Scientist: The target is an archaeal protein containing a mannose-6-phosphate isomerase type II C-terminal domain, with this sequence: MGRIEKPWGYEDQVLCTQVEVGGERGMLGIRKLVLNADEMTSYAKHEHQADIIYLEKGSATLRIDENLEELDKEDSKVVRPGQNHQIQNIDSQVVEILEISFPYKPDDIERVEDPYSEER

The starting design is a 68-residue minibinder: NHVNMDFDAGAMTDAQLLVKLGDLLNFFLAPAGAGLPPPSRRLRRRAFRALKRFLRVLEEHRRRRAAQ

The two are predicted to dock like this:
């Protein structure tokens, strides 16, 4: 339960609960993303949601707007509202990511590029 | 000031753990503060280790309640 299959792999929900962050009350969402080799997420942005992307296993490229950053194990990066972003597995094995979102709003997403045309 | 990451999560209630998670999220998500340098890679790794400890304890508490 809690696993959502994606064209690039799958995601599991780890935690979804109310918290207060810097005086703002909102939903905290934490998900584990598992990307298969040579796969990538949609290139998208959030209007209100911020993400913290943490690399648990493997290596990945994080595209934020016009910049590419390489993340190795235990590296992290913040994606702020309005920034287009995409995660790509450049490794020959699965990549495991902890994605921490606040305020977590699953419908707060605007996709610019979708390599697989539709996501659920 | 530094972020205090040395504490006994195992003795904390769920409410206390959620406060600490919120503080750690603020550490990452706050806009660049006036006069504060950006956190180092080492400090970010330490903060994430603390976050993962809080998550582990929260999951343990929920598991124990479900077993009761």
């Amino acid at each position: 339960m809690g696993r959502i299959e994606k064209p690039w792999g799958y995601e599991d929900q780890v935690l979804c609960t109310q918290v207060e962050v810097g005086g703002e009350r909102g939903m905290l969402g934490i998900r584990k993303l598992v990307l298969n080799a040579d796969e990538m997420t949609s290139y998208a942005k959030h209007e209100h949601q911020a993400d913290i992307i943490y690399l648990e296993k493997g290596s990945a490229t994080l595209r934020i707007d016009e910049n590419l950053e390489e993340l190795d194990k235990e590296d992290s990066k913040v994606v702020r509202p309005g920034q287009n972003h995409q995660i790509q597995n450049i490794d020959s094995q699965v990549v495991e990511i902890l994605e921490i979102s606040f305020p977590y709003k699953p419908d707060d997403i605007e996709r610019v590029e979708d390599p697989y045309s539709e996501e659920r | 000031n530094h972020v205090n990451m040395d504490f006994d999560a195992g003795a904390m209630t769920d409410a206390q753990l959620l406060v600490k998670l919120g503080d750690l999220l603020n550490f990452f998500l706050a806009p660049a503060g006036a006069g504060l340098p950006p956190p180092s890679r080492r400090l970010r790794r330490r903060a994430f280790r603390a976050l993962k400890r809080f998550l582990r304890v929260l999951e343990e508490h929920r598991r124990r309640r479900a077993a009761q």

How does it sit?

Colleague: All the structures and outcomes we discuss are computed, not measured. Two binder helices lie across the target's strands. On the first, Leu18, Leu25, Phe28 and Leu29 cover a hydrophobic patch including target Val19, Val21, Leu28 and Ile52. On the second, Phe48, Leu51 and Leu55 extend the cover to target Tyr54, Ile100 and Leu15, while basic side chains pair with target Glu56, Glu74 and Asp75.

Scientist: What does Arg44Phe do? That arginine only grazes target Ser76.

Colleague: Predicted affinity decreases sharply. The phenylalanine also just grazes Ser76, and binder Leu18 loses target Val19. Leaving a hydrophobic ring by a polar edge may be costly, though the contacts hardly explain so large a drop.

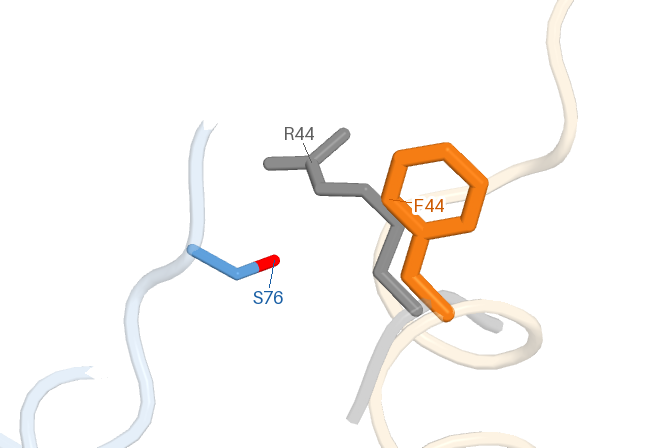
Arg44Phe beside target Ser76, with the old side chain gray, the new one orange and target residues blue. Only one of the repeated predictions is pictured each time, with dashes for its possible hydrogen bonds; some don't hold up in repeat predictions, and the text doesn't count them.

Scientist: And Leu21Met+Phe28Tyr+Lys52Leu? Leu21 brushes target Leu15 and Leu28, Phe28 rests on target Ile52, and Lys52 meets target Tyr54 and Glu56.

Colleague: Predicted affinity is about unchanged. Tyr28 adds target Val78 and a hydrogen bond to target Ser76. Leu52 gives up the Glu56 salt bridge, but binder Arg56 takes it over, so gains and losses may cancel.

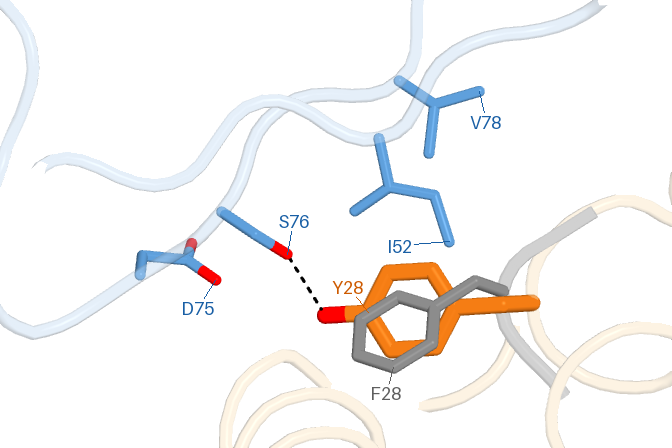
Phe28Tyr with target Ile52, Ser76 and Val78.

Scientist: What about Leu25Ile, where the leucine lies against target Val21 and Leu28?

Colleague: This variant is expected to be a stronger binder and becomes the parent sequence. Ile25 keeps both contacts and adds target Ile52 and Ile100. Branching closer to the backbone probably suits the shape of this hydrophobic patch.

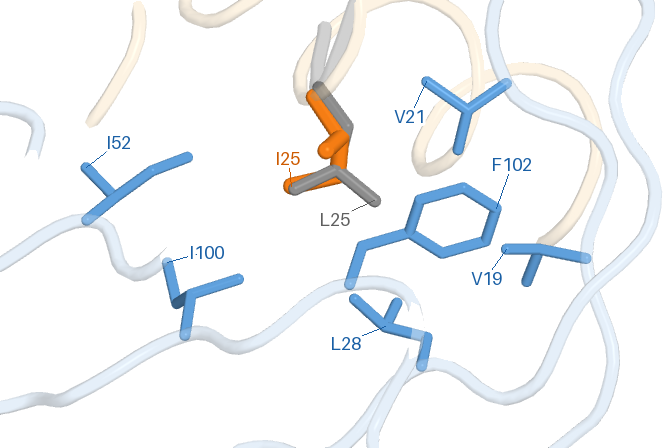
Leu25Ile among target Val21, Leu28, Ile52 and Ile100.

Scientist: Arg62, late in the second helix, skims target Leu15. How does Arg62Met fare?

Colleague: Predicted affinity decreases. Met62 makes no lasting contact, and binder Leu18, Asn26 and Arg44 each lose one. The missing charge might matter against this acidic target, but the local contacts give no clear cause.

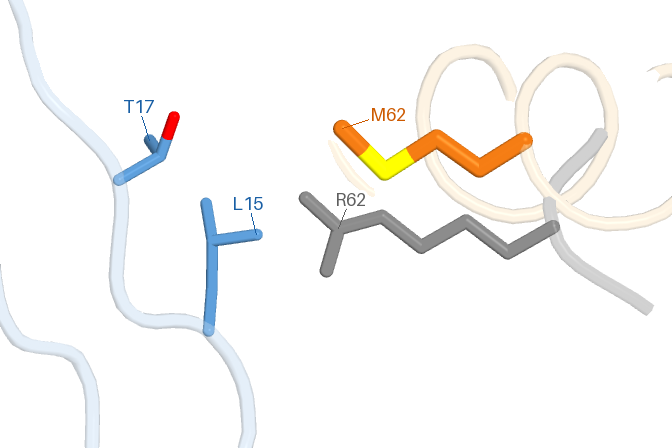
Arg62Met near target Leu15 and Thr17.

Scientist: Take Ala32Met+Leu51His+Leu55Arg. Ala32 touches target Arg80, Leu51 target Ile100, and Leu55 target Leu15 and Ile30.

Colleague: That is expected to be a far weaker binder, with no reliable placement on the target. Pushing polar groups onto hydrophobic strands is a plausible cause, though the swaps aren't separated.

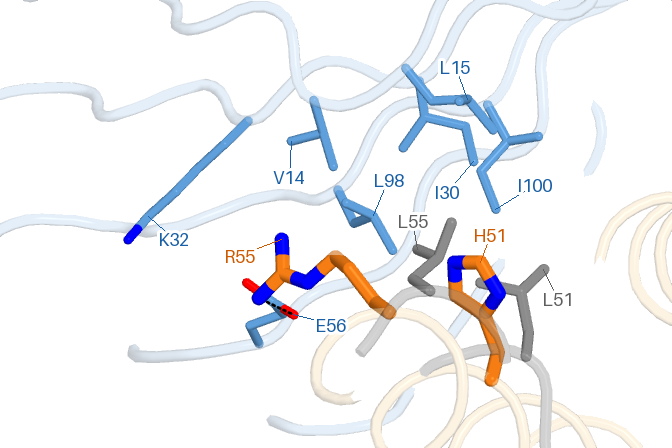
Leu55Arg and Leu51His with target Leu15, Ile30 and Ile100.

Scientist: What of Leu18His+Leu29Ala+Phe48Asn? Leu18 covers target Thr17 and Val19, while Leu29 and Phe48 pack broadly around target Ile52.

Colleague: Predicted affinity decreases steeply, and the binding mode becomes uncertain. Together these swaps probably strip too much hydrophobic surface from both helices.

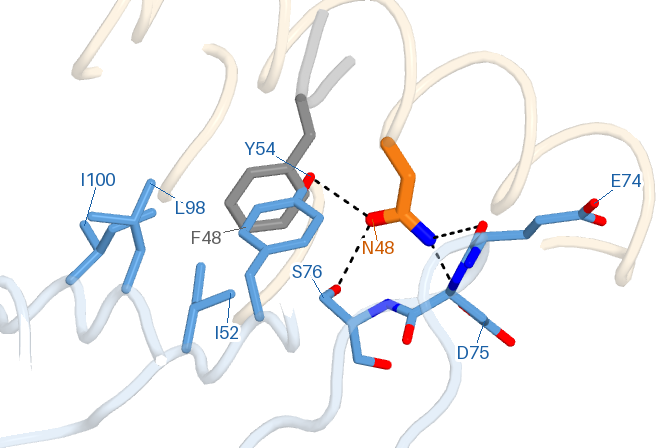
Phe48Asn with target Ile52, Tyr54, Leu98 and Ile100.

Scientist: And Phe28Leu, replacing the ring on target Ile52?

Colleague: There is little change in predicted affinity. The leucine still reaches Ile52, suggesting that this contact needs no aromatic ring.

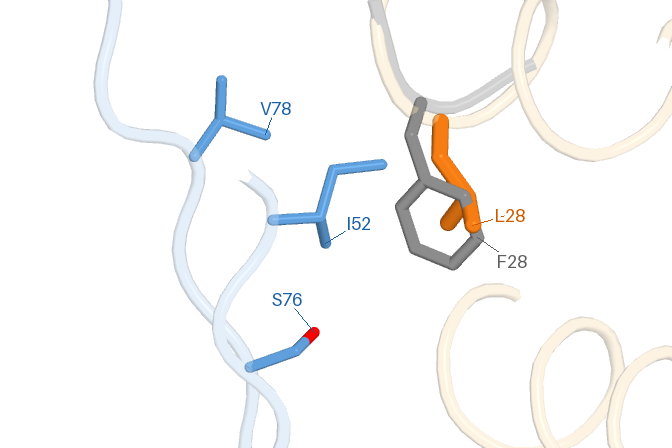
Phe28Leu beside target Ile52, Ser76 and Val78.

Scientist: Arg41 forms a salt bridge with target Asp75. What happens with Arg41Ala?

Colleague: Predicted affinity holds roughly level, although Ala41 has no stable partner. The bridge may add little because water competes for charges at the interface's edge.

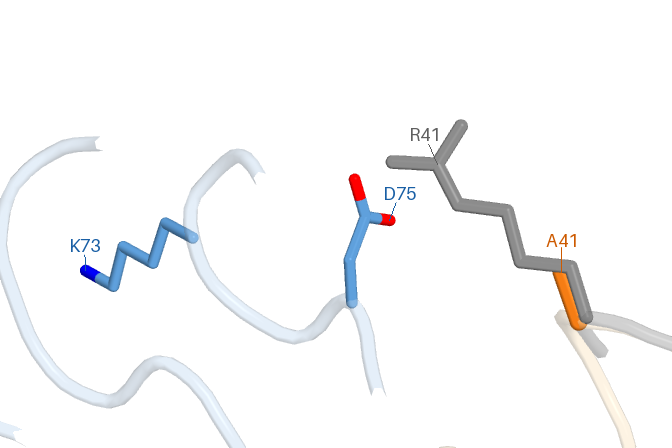
Arg41Ala near target Lys73 and Asp75.

Scientist: How about Phe48Met? The ring touches target Ile52, Tyr54, Ser76, Leu98 and Ile100.

Colleague: It is expected to bind about as well. Met48 keeps only Tyr54 and Ile100, but binder Arg41 and Arg44 gain salt bridges. A long hydrophobic side chain may suffice, perhaps helped by those pairs.

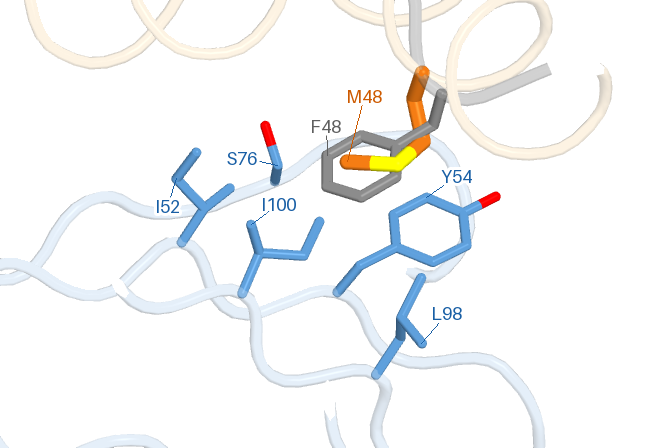
Phe48Met among target Ile52, Tyr54 and Ile100.

Scientist: Gly33, in the first helix, hardly reaches target Arg80. What does Gly33Arg give?

Colleague: Predicted affinity increases, and the swap joins Leu25Ile in the parent sequence. Arg33 pairs with target Glu24 and binder Ala32 gains target Val78, though a backbone hydrogen bond to Arg80 goes. Replacing flexible glycine may steady the helix, so the benefit needn't come from charge.

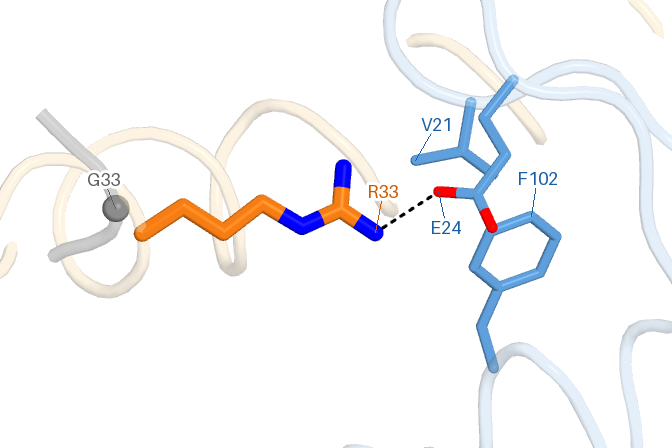
Gly33Arg with target Val21, Glu24 and Phe102.

Scientist: Consider Asn26Leu+Arg33Phe+Arg44Pro. Asn26 lies on target Val21 and Gly22, Arg33 has its salt bridge, and Arg44 now hydrogen-bonds to target Ser76.

Colleague: A much weaker binder is expected, and no dependable pose emerges. Proline could disrupt the second helix, but the other swaps also remove polar side chains and may share the blame.

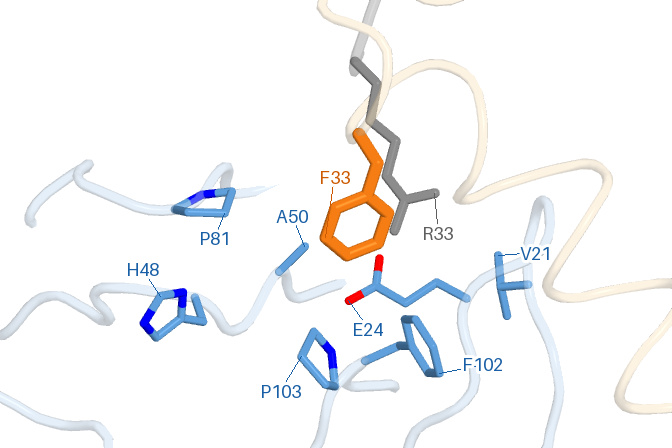
Arg33Phe near target Val21, Glu24 and Phe102.

Scientist: What about Arg41Glu, reversing the charge paired with target Asp75?

Colleague: Predicted affinity stays about the same. Glu41 sits near Asp75 despite their like charges, while binder Lys52 gains contacts with target Tyr54. Solvent may soften the repulsion.

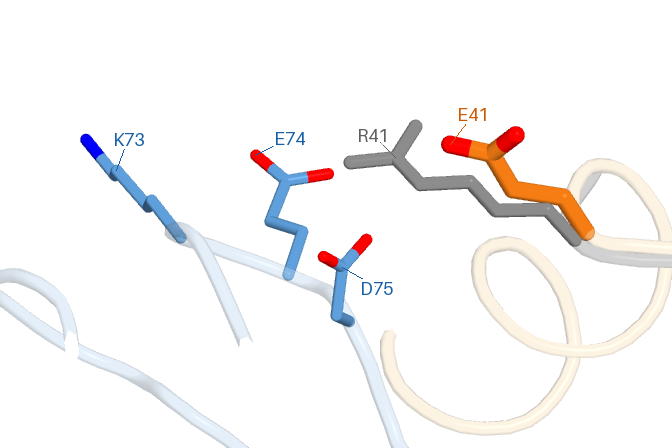
Arg41Glu beside target Lys73, Glu74 and Asp75.

Scientist: And Leu18Phe+Arg41Tyr+Phe48Ser? The old residues meet target Val19, Asp75 and the patch around Ile100, respectively.

Colleague: There is a large decrease in predicted affinity. Phe18 shifts to target Thr17, Tyr41 leans on Asp75, and Ser48 retains only target Tyr54. Small, polar serine probably leaves the patch underfilled, although its effect isn't isolated.

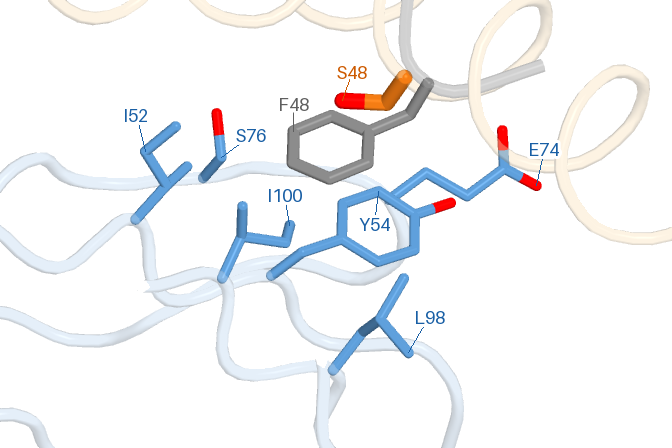
Phe48Ser with target Ile52, Tyr54, Leu98 and Ile100.

Scientist: How does Phe28Val do, at the contact with target Ile52?

Colleague: Similar affinity is predicted. Valine still touches Ile52, and although binder Leu29 loses target Ala50 and Phe102, a smaller hydrophobic residue seems adequate.

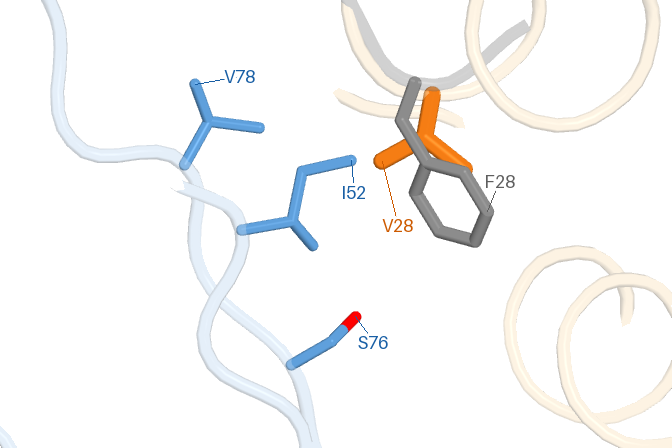
Phe28Val beside target Ile52, Ser76 and Val78.

Scientist: What about His2Ser+Gly22Ala+Phe48Met? His2 is in a loop with no regular contact, Gly22 skims target Glu20 and Val21, and Phe48 fills its patch.

Colleague: Predicted affinity hardly moves. Ser2 stays free, Ala22 makes only glancing contacts, and Met48 again holds target Tyr54 and Ile100, consistent with methionine standing in for the ring.

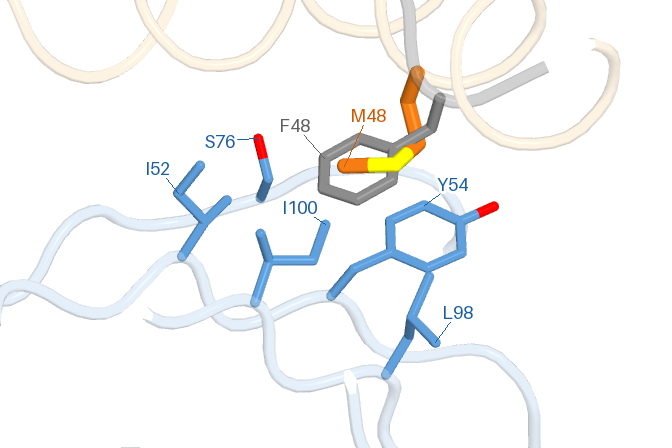
Phe48Met with target Tyr54, Leu98 and Ile100.

Scientist: And Gly10Asp+Leu51Ile+Phe54Val? Leu51 rests on target Ile100, while Gly10 in a loop and Phe54 in the second helix have no persistent target contact.

Colleague: This variant is expected to be a stronger binder, so all three swaps enter the parent sequence. Ile51 keeps Ile100, Asp10 and Val54 stay off the target, and binder Lys52 gains packing and a hydrogen bond with target Tyr54. The helix may seat better, but those gains also accompany Arg41Glu, so the contacts don't settle the cause.

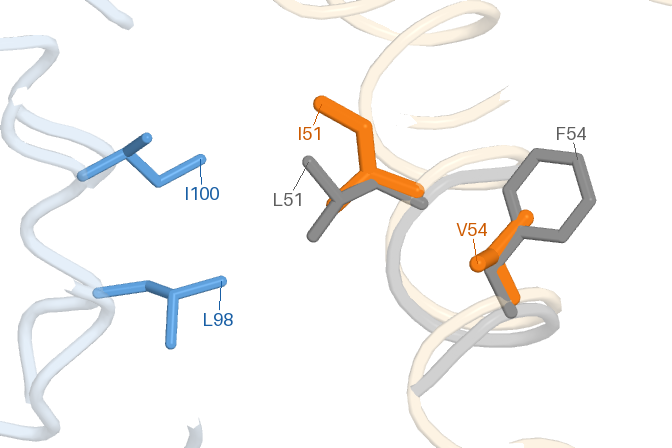
Leu51Ile and Phe54Val near target Leu98 and Ile100.

Scientist: What does Arg33Glu do, given the arginine's pairing with target Glu24?

Colleague: Predicted affinity is essentially unchanged. Glu33 loses the bridge and finds no other partner, which suggests that the earlier gain owes more to replacing glycine than to pairing charges.

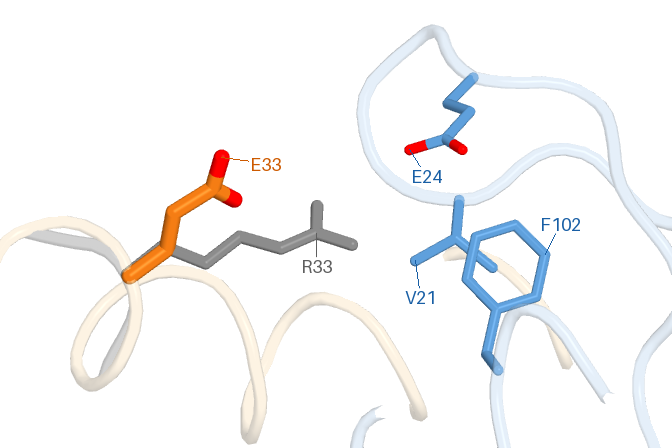
Arg33Glu with target Val21, Glu24 and Phe102.

Scientist: Arg45 lies against target Glu74 and forms a salt bridge with it. How about Arg45Lys?

Colleague: It is expected to bind comparably. Lys45 keeps the packing without the bridge, so that pairing appears dispensable.

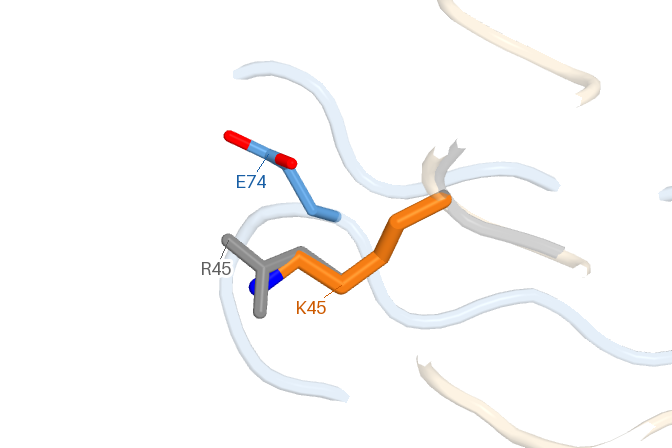
Arg45Lys beside target Glu74.

Scientist: And Arg41Lys? The arginine now bonds to the backbone of target Lys73 as well as to target Asp75.

Colleague: Predicted affinity remains level. Lys41 keeps the salt bridge and drops the backbone hydrogen bond, as might be expected of a tolerant edge position.

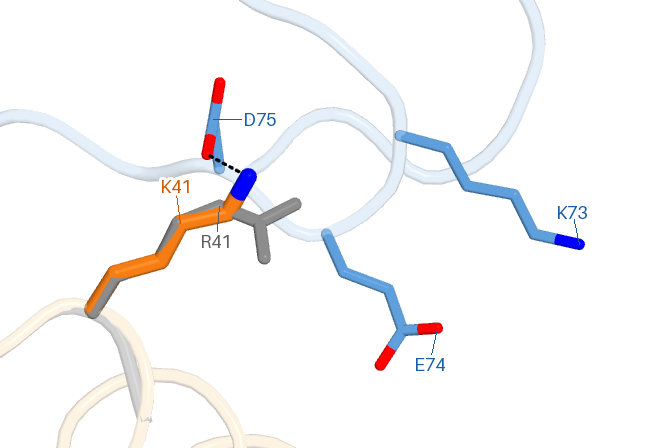
Arg41Lys near target Lys73, Glu74 and Asp75.

Scientist: Which design comes out best overall?

Colleague: The parent sequence carrying Gly10Asp+Leu25Ile+Gly33Arg+Leu51Ile+Phe54Val. It has a confidently modelled interface and is expected to be a far stronger binder than the start. Its sequence is: NHVNMDFDADAMTDAQLLVKLGDLINFFLAPARAGLPPPSRRLRRRAFRAIKRVLRVLEEHRRRRAAQ

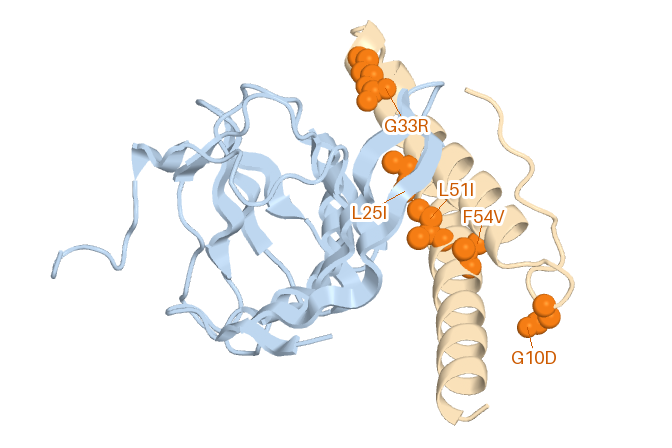
The final complex, with the target pale blue, the binder pale orange and side chains that differ from the start as orange spheres.

Scientist: So what does this target want from a binder?

Colleague: The predictions favor a continuous hydrophobic face over its strands, built from binder positions 18, 25, 29, 48, 51 and 55. Isoleucine is preferred to leucine at 25, and 48 takes phenylalanine or methionine. The best design has leucines at 18, 29 and 55 and isoleucine at 51, though those positions change only in combination. Position 28 accepts smaller hydrophobic residues, and 33 seems to want a helix-friendly residue of either charge.

Around that face, the salt bridges from binder 41 and 45 look optional, whereas Arg44 and Arg62 are worth keeping despite their light contacts. The predictions argue against phenylalanine at 44 and methionine at 62 and, less directly, against proline within the second helix or small or polar residues in the hydrophobic face.